Mutating a nanobody against a DUF86 domain-containing protein

The target was a DUF86 domain-containing protein from Pseudomonadota.

Target sequence: MSTEYRIPDYLEKIRGLCLDIQAFIDGVSLEEFLDDKCIENAVAMSLIAMGEIVTVIHHKHPEFLLEHKHIPWKYMRGMRNIIAHGYFELDFEVIYETANESIPELLTQINELIDKLDK

Starting nanobody, numbered sequentially along the chain: QVQLVESGGGLVQTGDSLRLSCAASGRTSGIEGMGWFRQAPGKERELVAAIRSLTGRTYYADFAKGRFTISRDNAKNMLYLRMSSLKPEDTAVYYCAALGPFSITFSVEDIQYWGQGTQVTVSS

Predicted starting complex, target first:
Amino acid sequence: MSTEYRIPDYLEKIRGLCLDIQAFIDGVSLEEFLDDKCIENAVAMSLIAMGEIVTVIHHKHPEFLLEHKHIPWKYMRGMRNIIAHGYFELDFEVIYETANESIPELLTQINELIDKLDK
Amino acid sequence: QVQLVESGGGLVQTGDSLRLSCAASGRTSGIEGMGWFRQAPGKERELVAAIRSLTGRTYYADFAKGRFTISRDNAKNMLYLRMSSLKPEDTAVYYCAALGPFSITFSVEDIQYWGQGTQVTVSS
Repeated sequence: MSTEYRIPDYLEKIRGLCLDIQAFIDGVSLEEFLDDKCIENAVAMSLIAMGEIVTVIHHKHPEFLLEHKHIPWKYMRGMRNIIAHGYFELDFEVIYETANESIPELLTQINELIDKLDK
Repeated sequence: QVQLVESGGGLVQTGDSLRLSCAASGRTSGIEGMGWFRQAPGKERELVAAIRSLTGRTYYADFAKGRFTISRDNAKNMLYLRMSSLKPEDTAVYYCAALGPFSITFSVEDIQYWGQGTQVTVSS
């Protein structure tokens, strides 16, 4: 796969990761999540991948991030860094909260942004 | 986008109790946690207590444990801090704060929304 991507391509990758996370936790309670290392790591890895995409956008197209400040780009990168560098100190209750609260809102924002760019 | 308005500060005596309130308005659906910070003259802003929206998990600074209680009324979009056994060292401006999406910690750098602050002065 080529590593040369346009902004819509990056947004589609973020959207796909949002959908993956939602699928992983669909019907999963906090108690079930905290007891399932497979689901925990699937969500955590998806969040890492998402933050990495934002880091690439930041380096190649910083003006795009500035034009859409309502999307929490900085915090998505920050979460990637915390997961990647502090996995054994990670509070998986917060990871569960992110998957359940942040991801649906981000998905809405990303869908709106993709629709805007298609016009 | 989110406005936070504190109330309930004032001048009290050592040993008194006081309740701070914070009204949140605007696009509150993006708030994933709320908390209280304080800043004494010449000091950095520090966390007092916080509560996460989904789980209701609470966090307290060491100086607040056993003396302060944070609570939230989701129906009214209100955050409260009940402070008891107040000491002169609790004198500070107290700020309501709100945590946005993808934030892990209640560090000053992660806070997306701040109130204007309310002064609490505890006389000896």

Structures and binding effects alike were predicted in silico, not measured.

1. The p.Leu54Val mutant was predicted to bind more strongly than the starting nanobody. In CDR2, Leu54 had rested against target Tyr96, Glu97, Asn100 and Glu101. Valine kept the first three contacts and added a backbone hydrogen bond to Glu97. In CDR1, Ser29, Gly30 and Glu32 gained hydrogen bonds to target Glu105, Glu101 and Thr98, respectively, so the shorter side chain may have let both loops settle better. This mutant became the parent sequence.

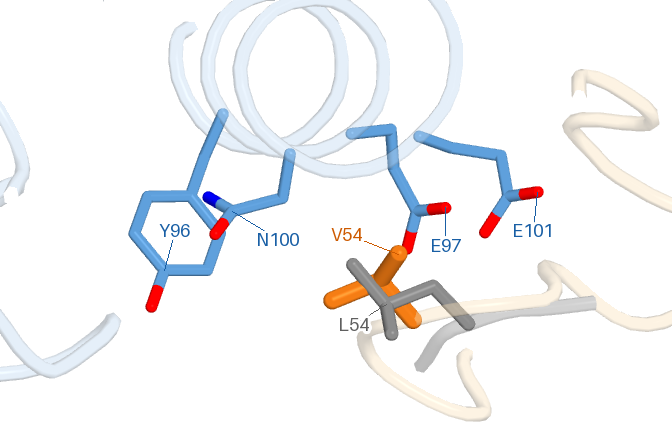
The p.Leu54Val site with target Tyr96, Glu97, Asn100 and Glu101, showing the old side chain in gray, the new one in orange and target residues in blue. Only one of the repeated predictions is pictured each time, with dashes for its possible hydrogen bonds; a bond that most other predictions lack is treated as absent in the text.

2. Scoring p.Ser29Gln, p.Gly30Ser and p.Arg57Thr together suggested much poorer binding to the target. In CDR2, Arg57 had formed salt bridges with target Asp91 and Glu93, whereas threonine offered only a hydrogen bond to Glu93. The mutated CDR1 positions also lost their hydrogen bonds to target Glu105 and Glu101. Any of these losses along the acidic surface could have contributed.

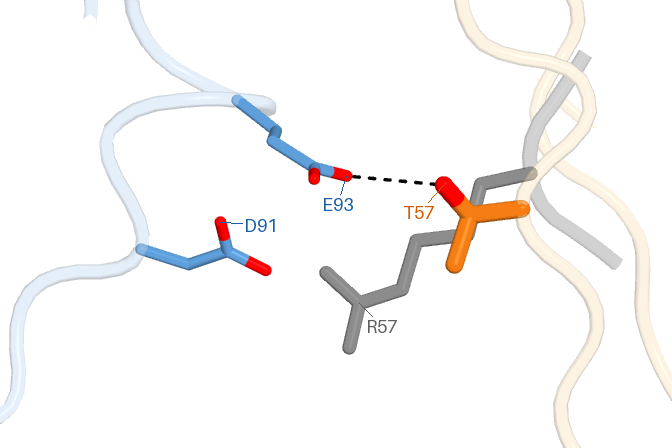
The p.Arg57Thr site with target Asp91 and Glu93.

3. For the binder carrying p.Ser53Asp, predicted association was strongly disfavored relative to the parent sequence. Ser53 in CDR2 had made a backbone hydrogen bond to target Glu97, which aspartate only grazed. Binder Gly30 and Glu32 also lost their hydrogen bonds to target Glu101 and Thr98. A new carboxylate beside the target's glutamates probably caused repulsion.

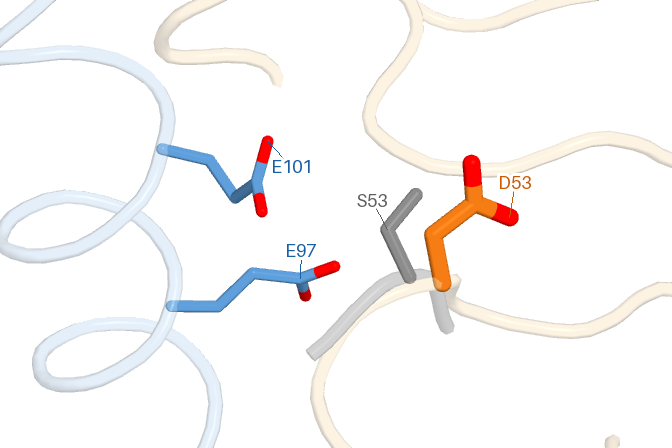
The p.Ser53Asp site with target Glu97 and Glu101.

4. By the model's reckoning, the p.Phe102Ile mutant was a weaker binder than the parent sequence. Phe102 in CDR3 had occupied a largely hydrophobic pocket formed by target Leu47, Met50, Pro72, Tyr75, Met76, Met79, Thr98, Ser102, Ile103 and Leu106. Isoleucine retained the backbone hydrogen bond to target Ser102 but packed against only Tyr75, Met76, Met79 and Thr98. It was apparently too short to fill the pocket.

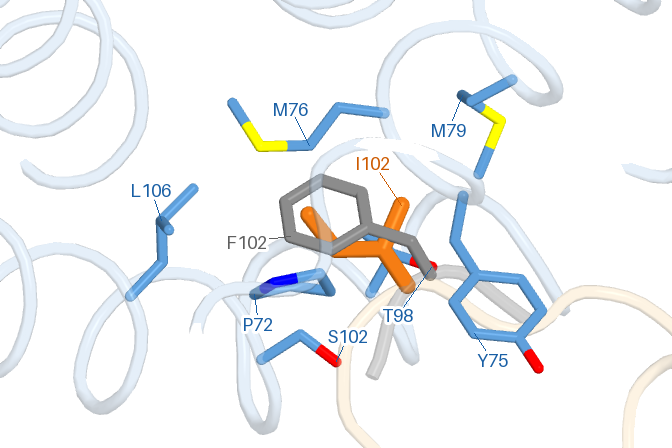
The p.Phe102Ile site with target Pro72, Tyr75, Met76, Met79, Thr98, Ser102 and Leu106.

5. The computed effect of p.Thr55Ser on binding was strongly negative. Serine preserved the hydrogen bonds from this CDR2 position to target Glu97, but lost threonine's packing against target Leu30 and Glu97. Binder Gly30 and Glu32 lost contacts as well. Threonine's extra methyl group probably supplied packing and helped hold the loop in place.

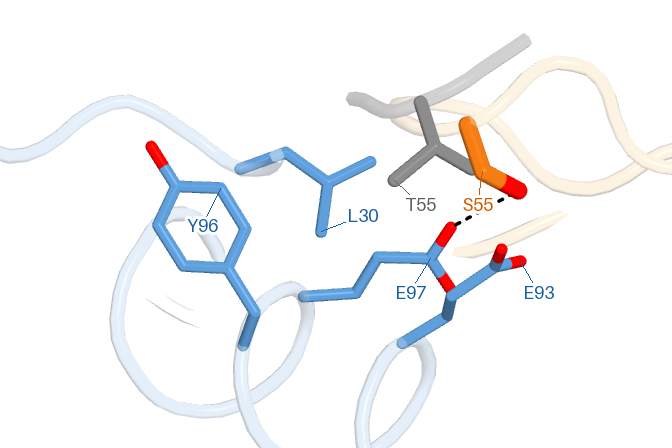
The p.Thr55Ser site with target Leu30, Glu93, Tyr96 and Glu97.

6. The p.Phe102Trp mutant was predicted to bind far more weakly than the parent sequence. The model could not place it reliably on the target, so there were no new contacts to compare. The pocket that enclosed phenylalanine may have lacked room for the larger indole ring.

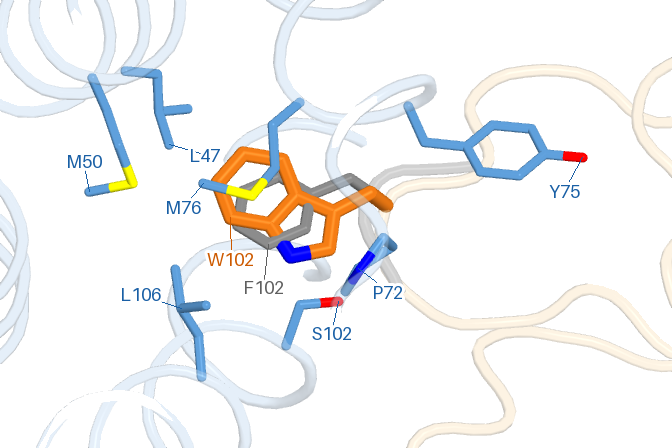
The p.Phe102Trp site with target Leu47, Met50, Pro72, Tyr75, Met76, Ser102 and Leu106.

7. Scoring p.Arg52Ile suggested essentially unchanged binding. Arg52 in CDR2 had lain against target Val94 and Glu97, and isoleucine kept only Val94. In CDR3, Ile104 gained contacts with target Ile83 and Ile95, and Thr105 with target Ile82, while CDR1 lost hydrogen bonds to target Glu101 and Glu105. These changes may have offset each other, and the mutation was not carried forward.

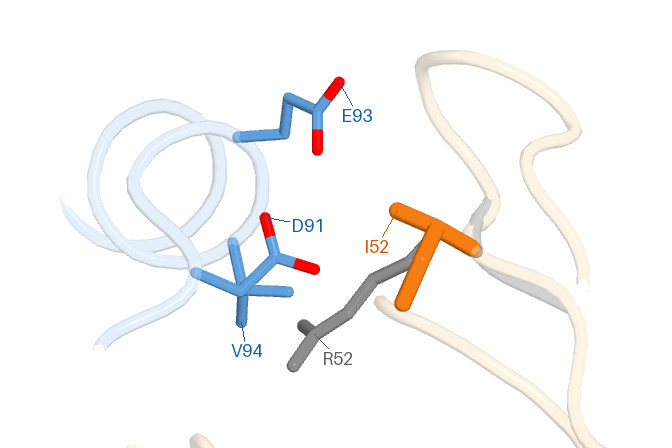
The p.Arg52Ile site, with the old binder laid onto the new pose, beside target Asp91, Glu93 and Val94.

8. For the binder carrying p.Glu32Pro, modelled association was much less favorable than for the parent sequence. Glu32 in CDR1 had hydrogen-bonded to target Thr98 and Ser102, whereas proline merely brushed the surface. Binder Val54 also lost its backbone hydrogen bond to target Glu97. Proline's side chain could not accept bonds from the target's hydroxyls, and its rigid ring may also have distorted the loop.

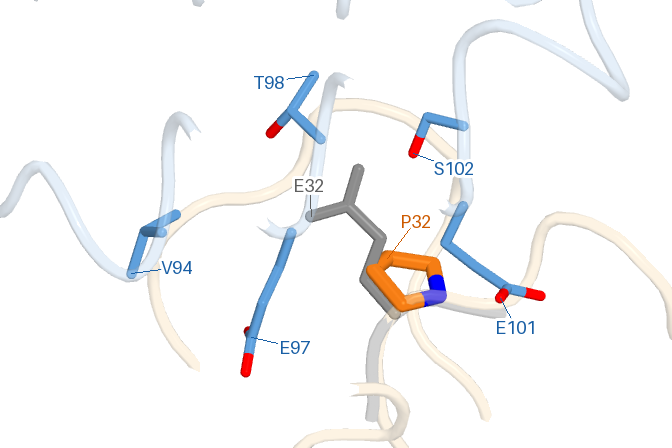
The p.Glu32Pro site with target Val94, Glu97, Thr98, Glu101 and Ser102.

9. By the model's reckoning, the mutant combining p.Ile31Leu, p.Tyr59Asp and p.Ile104Thr was a stronger binder than the parent sequence. In CDR3, Thr104 kept isoleucine's contacts with target Met79 and Ile82 and added Val94. Position 31 in CDR1 still only grazed target Glu101, and position 59 in CDR2 made no lasting contact before or after. A better fit of the smaller threonine was plausible, but no mutant isolated it. All three mutations entered the parent sequence.

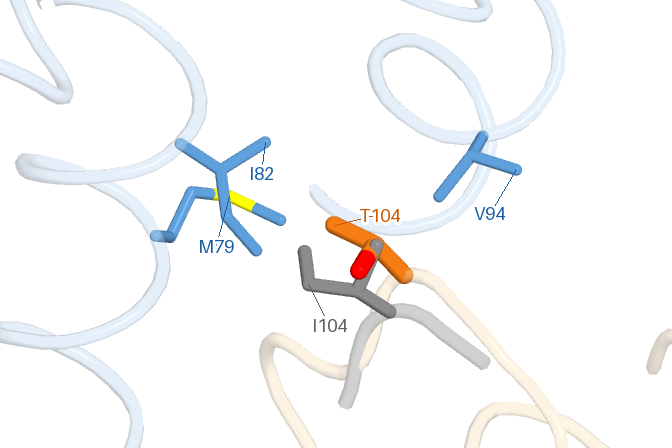
The p.Ile104Thr site with target Met79, Ile82 and Val94.

10. The combined effect of p.Leu31Arg, p.Phe102Arg and p.Thr104Asp on predicted binding was strongly negative. No reliable bound arrangement emerged. Binder Leu31 had been peripheral, but Phe102 and Thr104 had both faced hydrophobic target residues. Burying charges there would be costly, which offered a likely explanation without singling out one mutation.

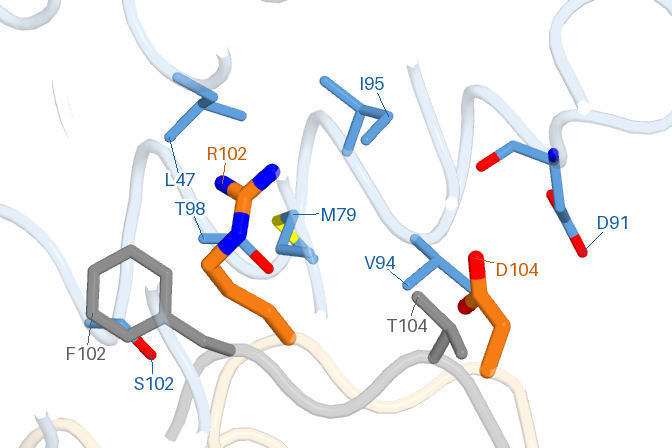
The p.Phe102Arg and p.Thr104Asp sites, with the mutant laid onto the earlier design's pose, beside target Leu47, Met79, Asp91, Val94, Ile95, Thr98 and Ser102.

11. The p.Ser29Thr mutant was predicted to bind about as well as the parent sequence. Both residues hydrogen-bonded from CDR1 to target Glu105, and no other contact changed. The added methyl group seemed to contribute little here, and the parent sequence kept serine.

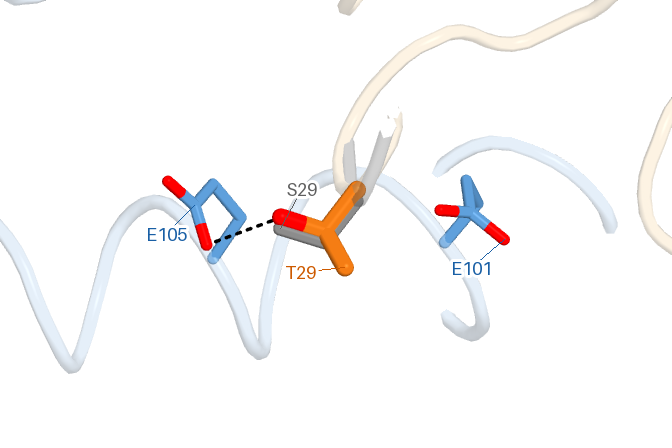
The p.Ser29Thr site with target Glu101 and Glu105.

12. Scoring p.Leu31Lys, p.Val54Asn and p.Phe102Leu together suggested far poorer binding. The model found no dependable placement, so contacts could not explain the result. Leucine may have underfilled the pocket used by binder Phe102, and polar asparagine may have been a poor substitute for valine against target Tyr96 and its neighbors. A contribution from the lysine could not be excluded.

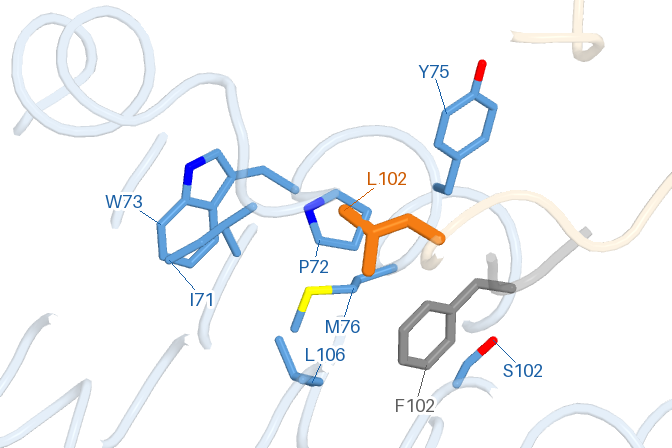
The p.Phe102Leu site, with the mutant laid onto the earlier design's pose, beside target Ile71, Pro72, Trp73, Tyr75, Met76, Ser102 and Leu106.

13. For the binder carrying p.Arg57Asn, p.Phe102Tyr and p.Asp110Met, computed association was heavily disfavored relative to the parent sequence. Binder Asn57 replaced the salt bridges to target Asp91 and Glu93 with a hydrogen bond to Glu93. Binder Tyr102 stayed at the pocket but lost target Leu47, Met50, Ile103 and Leu106, perhaps because its hydroxyl was ill suited to that nonpolar lining. New packing between Met110 in CDR3 and target Tyr75 evidently did not compensate, although the individual effects remained unresolved.

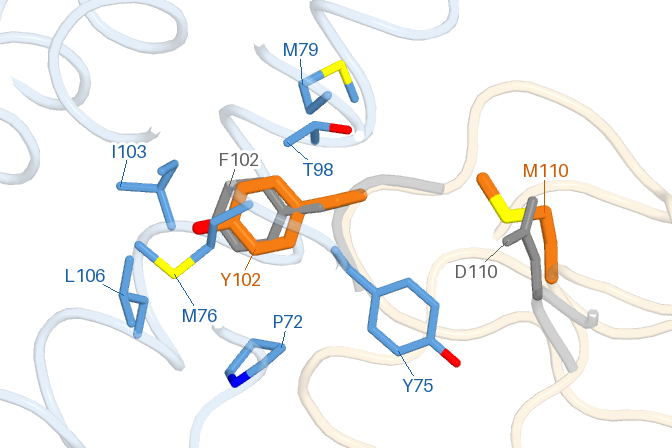
The p.Phe102Tyr and p.Asp110Met sites with target Pro72, Tyr75, Met76, Met79, Thr98, Ile103 and Leu106.

14. By the model's reckoning, the mutant with p.Arg27Ala, p.Ser29Ile and p.Arg57Thr was a much weaker binder than the parent sequence. In CDR1, alanine abolished the salt bridge to target Glu105, and isoleucine leaned on that glutamate without serine's hydrogen bond. Binder Thr57 touched and hydrogen-bonded to target Glu93, but the salt bridges to it and Asp91 were gone. Removing two positive charges opposite an acidic surface was a likely cause, though neither was tested alone.

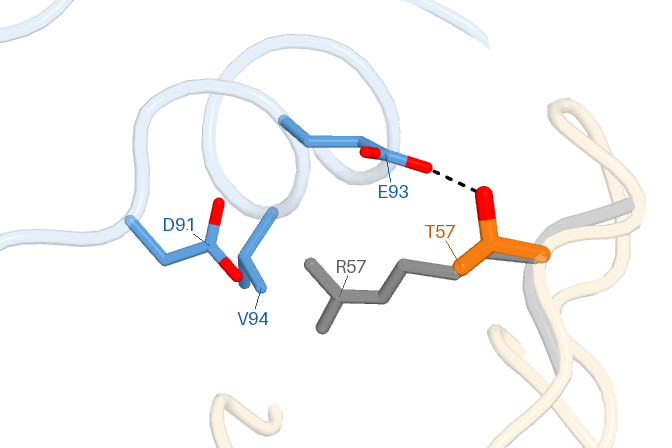
The p.Arg57Thr site with target Asp91, Glu93 and Val94.

15. The predicted effect of p.Pro101Met on binding was positive. Pro101 in CDR3 had contacted only target Pro72, whereas methionine also reached Ser102, Glu105 and Leu106. Its long, flexible side chain seemed to cover more of the pocket's rim. Binder Arg27 gained a salt bridge to target Glu112, while binder Ser29 traded its hydrogen bond to Glu105 for packing. The mutation was kept.

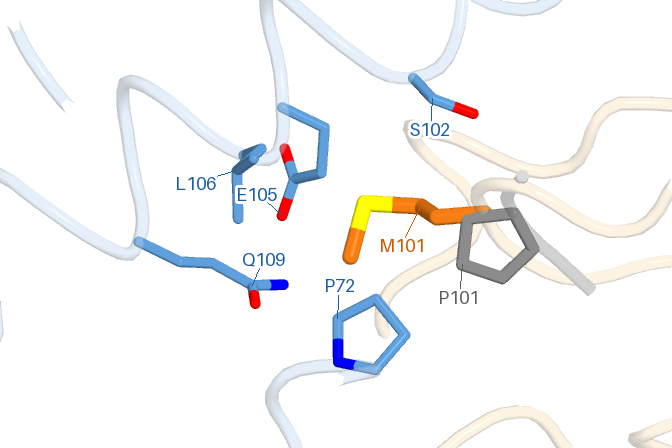
The p.Pro101Met site with target Pro72, Ser102, Glu105, Leu106 and Gln109.

The best design overall carried p.Ile31Leu, p.Leu54Val, p.Tyr59Asp, p.Pro101Met and p.Ile104Thr. It was predicted to bind far better than the starting nanobody, and its interface was modelled with confidence.

Final sequence: QVQLVESGGGLVQTGDSLRLSCAASGRTSGLEGMGWFRQAPGKERELVAAIRSVTGRTDYADFAKGRFTISRDNAKNMLYLRMSSLKPEDTAVYYCAALGMFSTTFSVEDIQYWGQGTQVTVSS

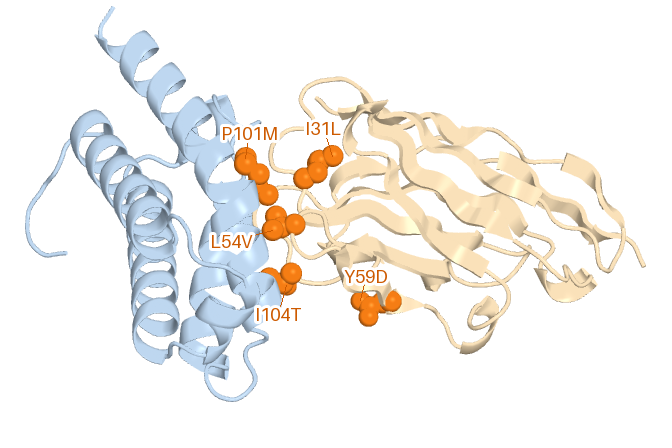
The whole final complex, with the target in pale blue, the binder in pale orange and the side chains that differ from the start as orange spheres.

Taken together, the predictions favored a hydrophobic CDR3 anchor flanked by polar and charged contacts. Phenylalanine suited binder position 102 best: isoleucine did worse and tryptophan far worse, while leucine, tyrosine and arginine appeared only in combinations that fared very poorly. Beside it, methionine was preferred to proline at 101. A compact, uncharged threonine at 104 fitted against target Met79, Ile82 and Val94, although its own benefit was never isolated.

In CDR2, the predictions favored small branched side chains, valine at 54 and threonine at 55, against the target helix bearing Glu97. In CDR1, they favored keeping Glu32 as a hydrogen-bond acceptor for target Thr98 and Ser102. They also supported binder Arg27 opposite target Glu105 and Glu112, and binder Arg57 opposite target Asp91 and Glu93, though that evidence came from combined mutations. Isoleucine at binder position 52 and threonine at 29 were tolerated without gain. The changes to avoid, on these predictions, were aspartate at 53, proline at 32, loss of the methyl group at 55, and a smaller, bulkier or more polar replacement for Phe102.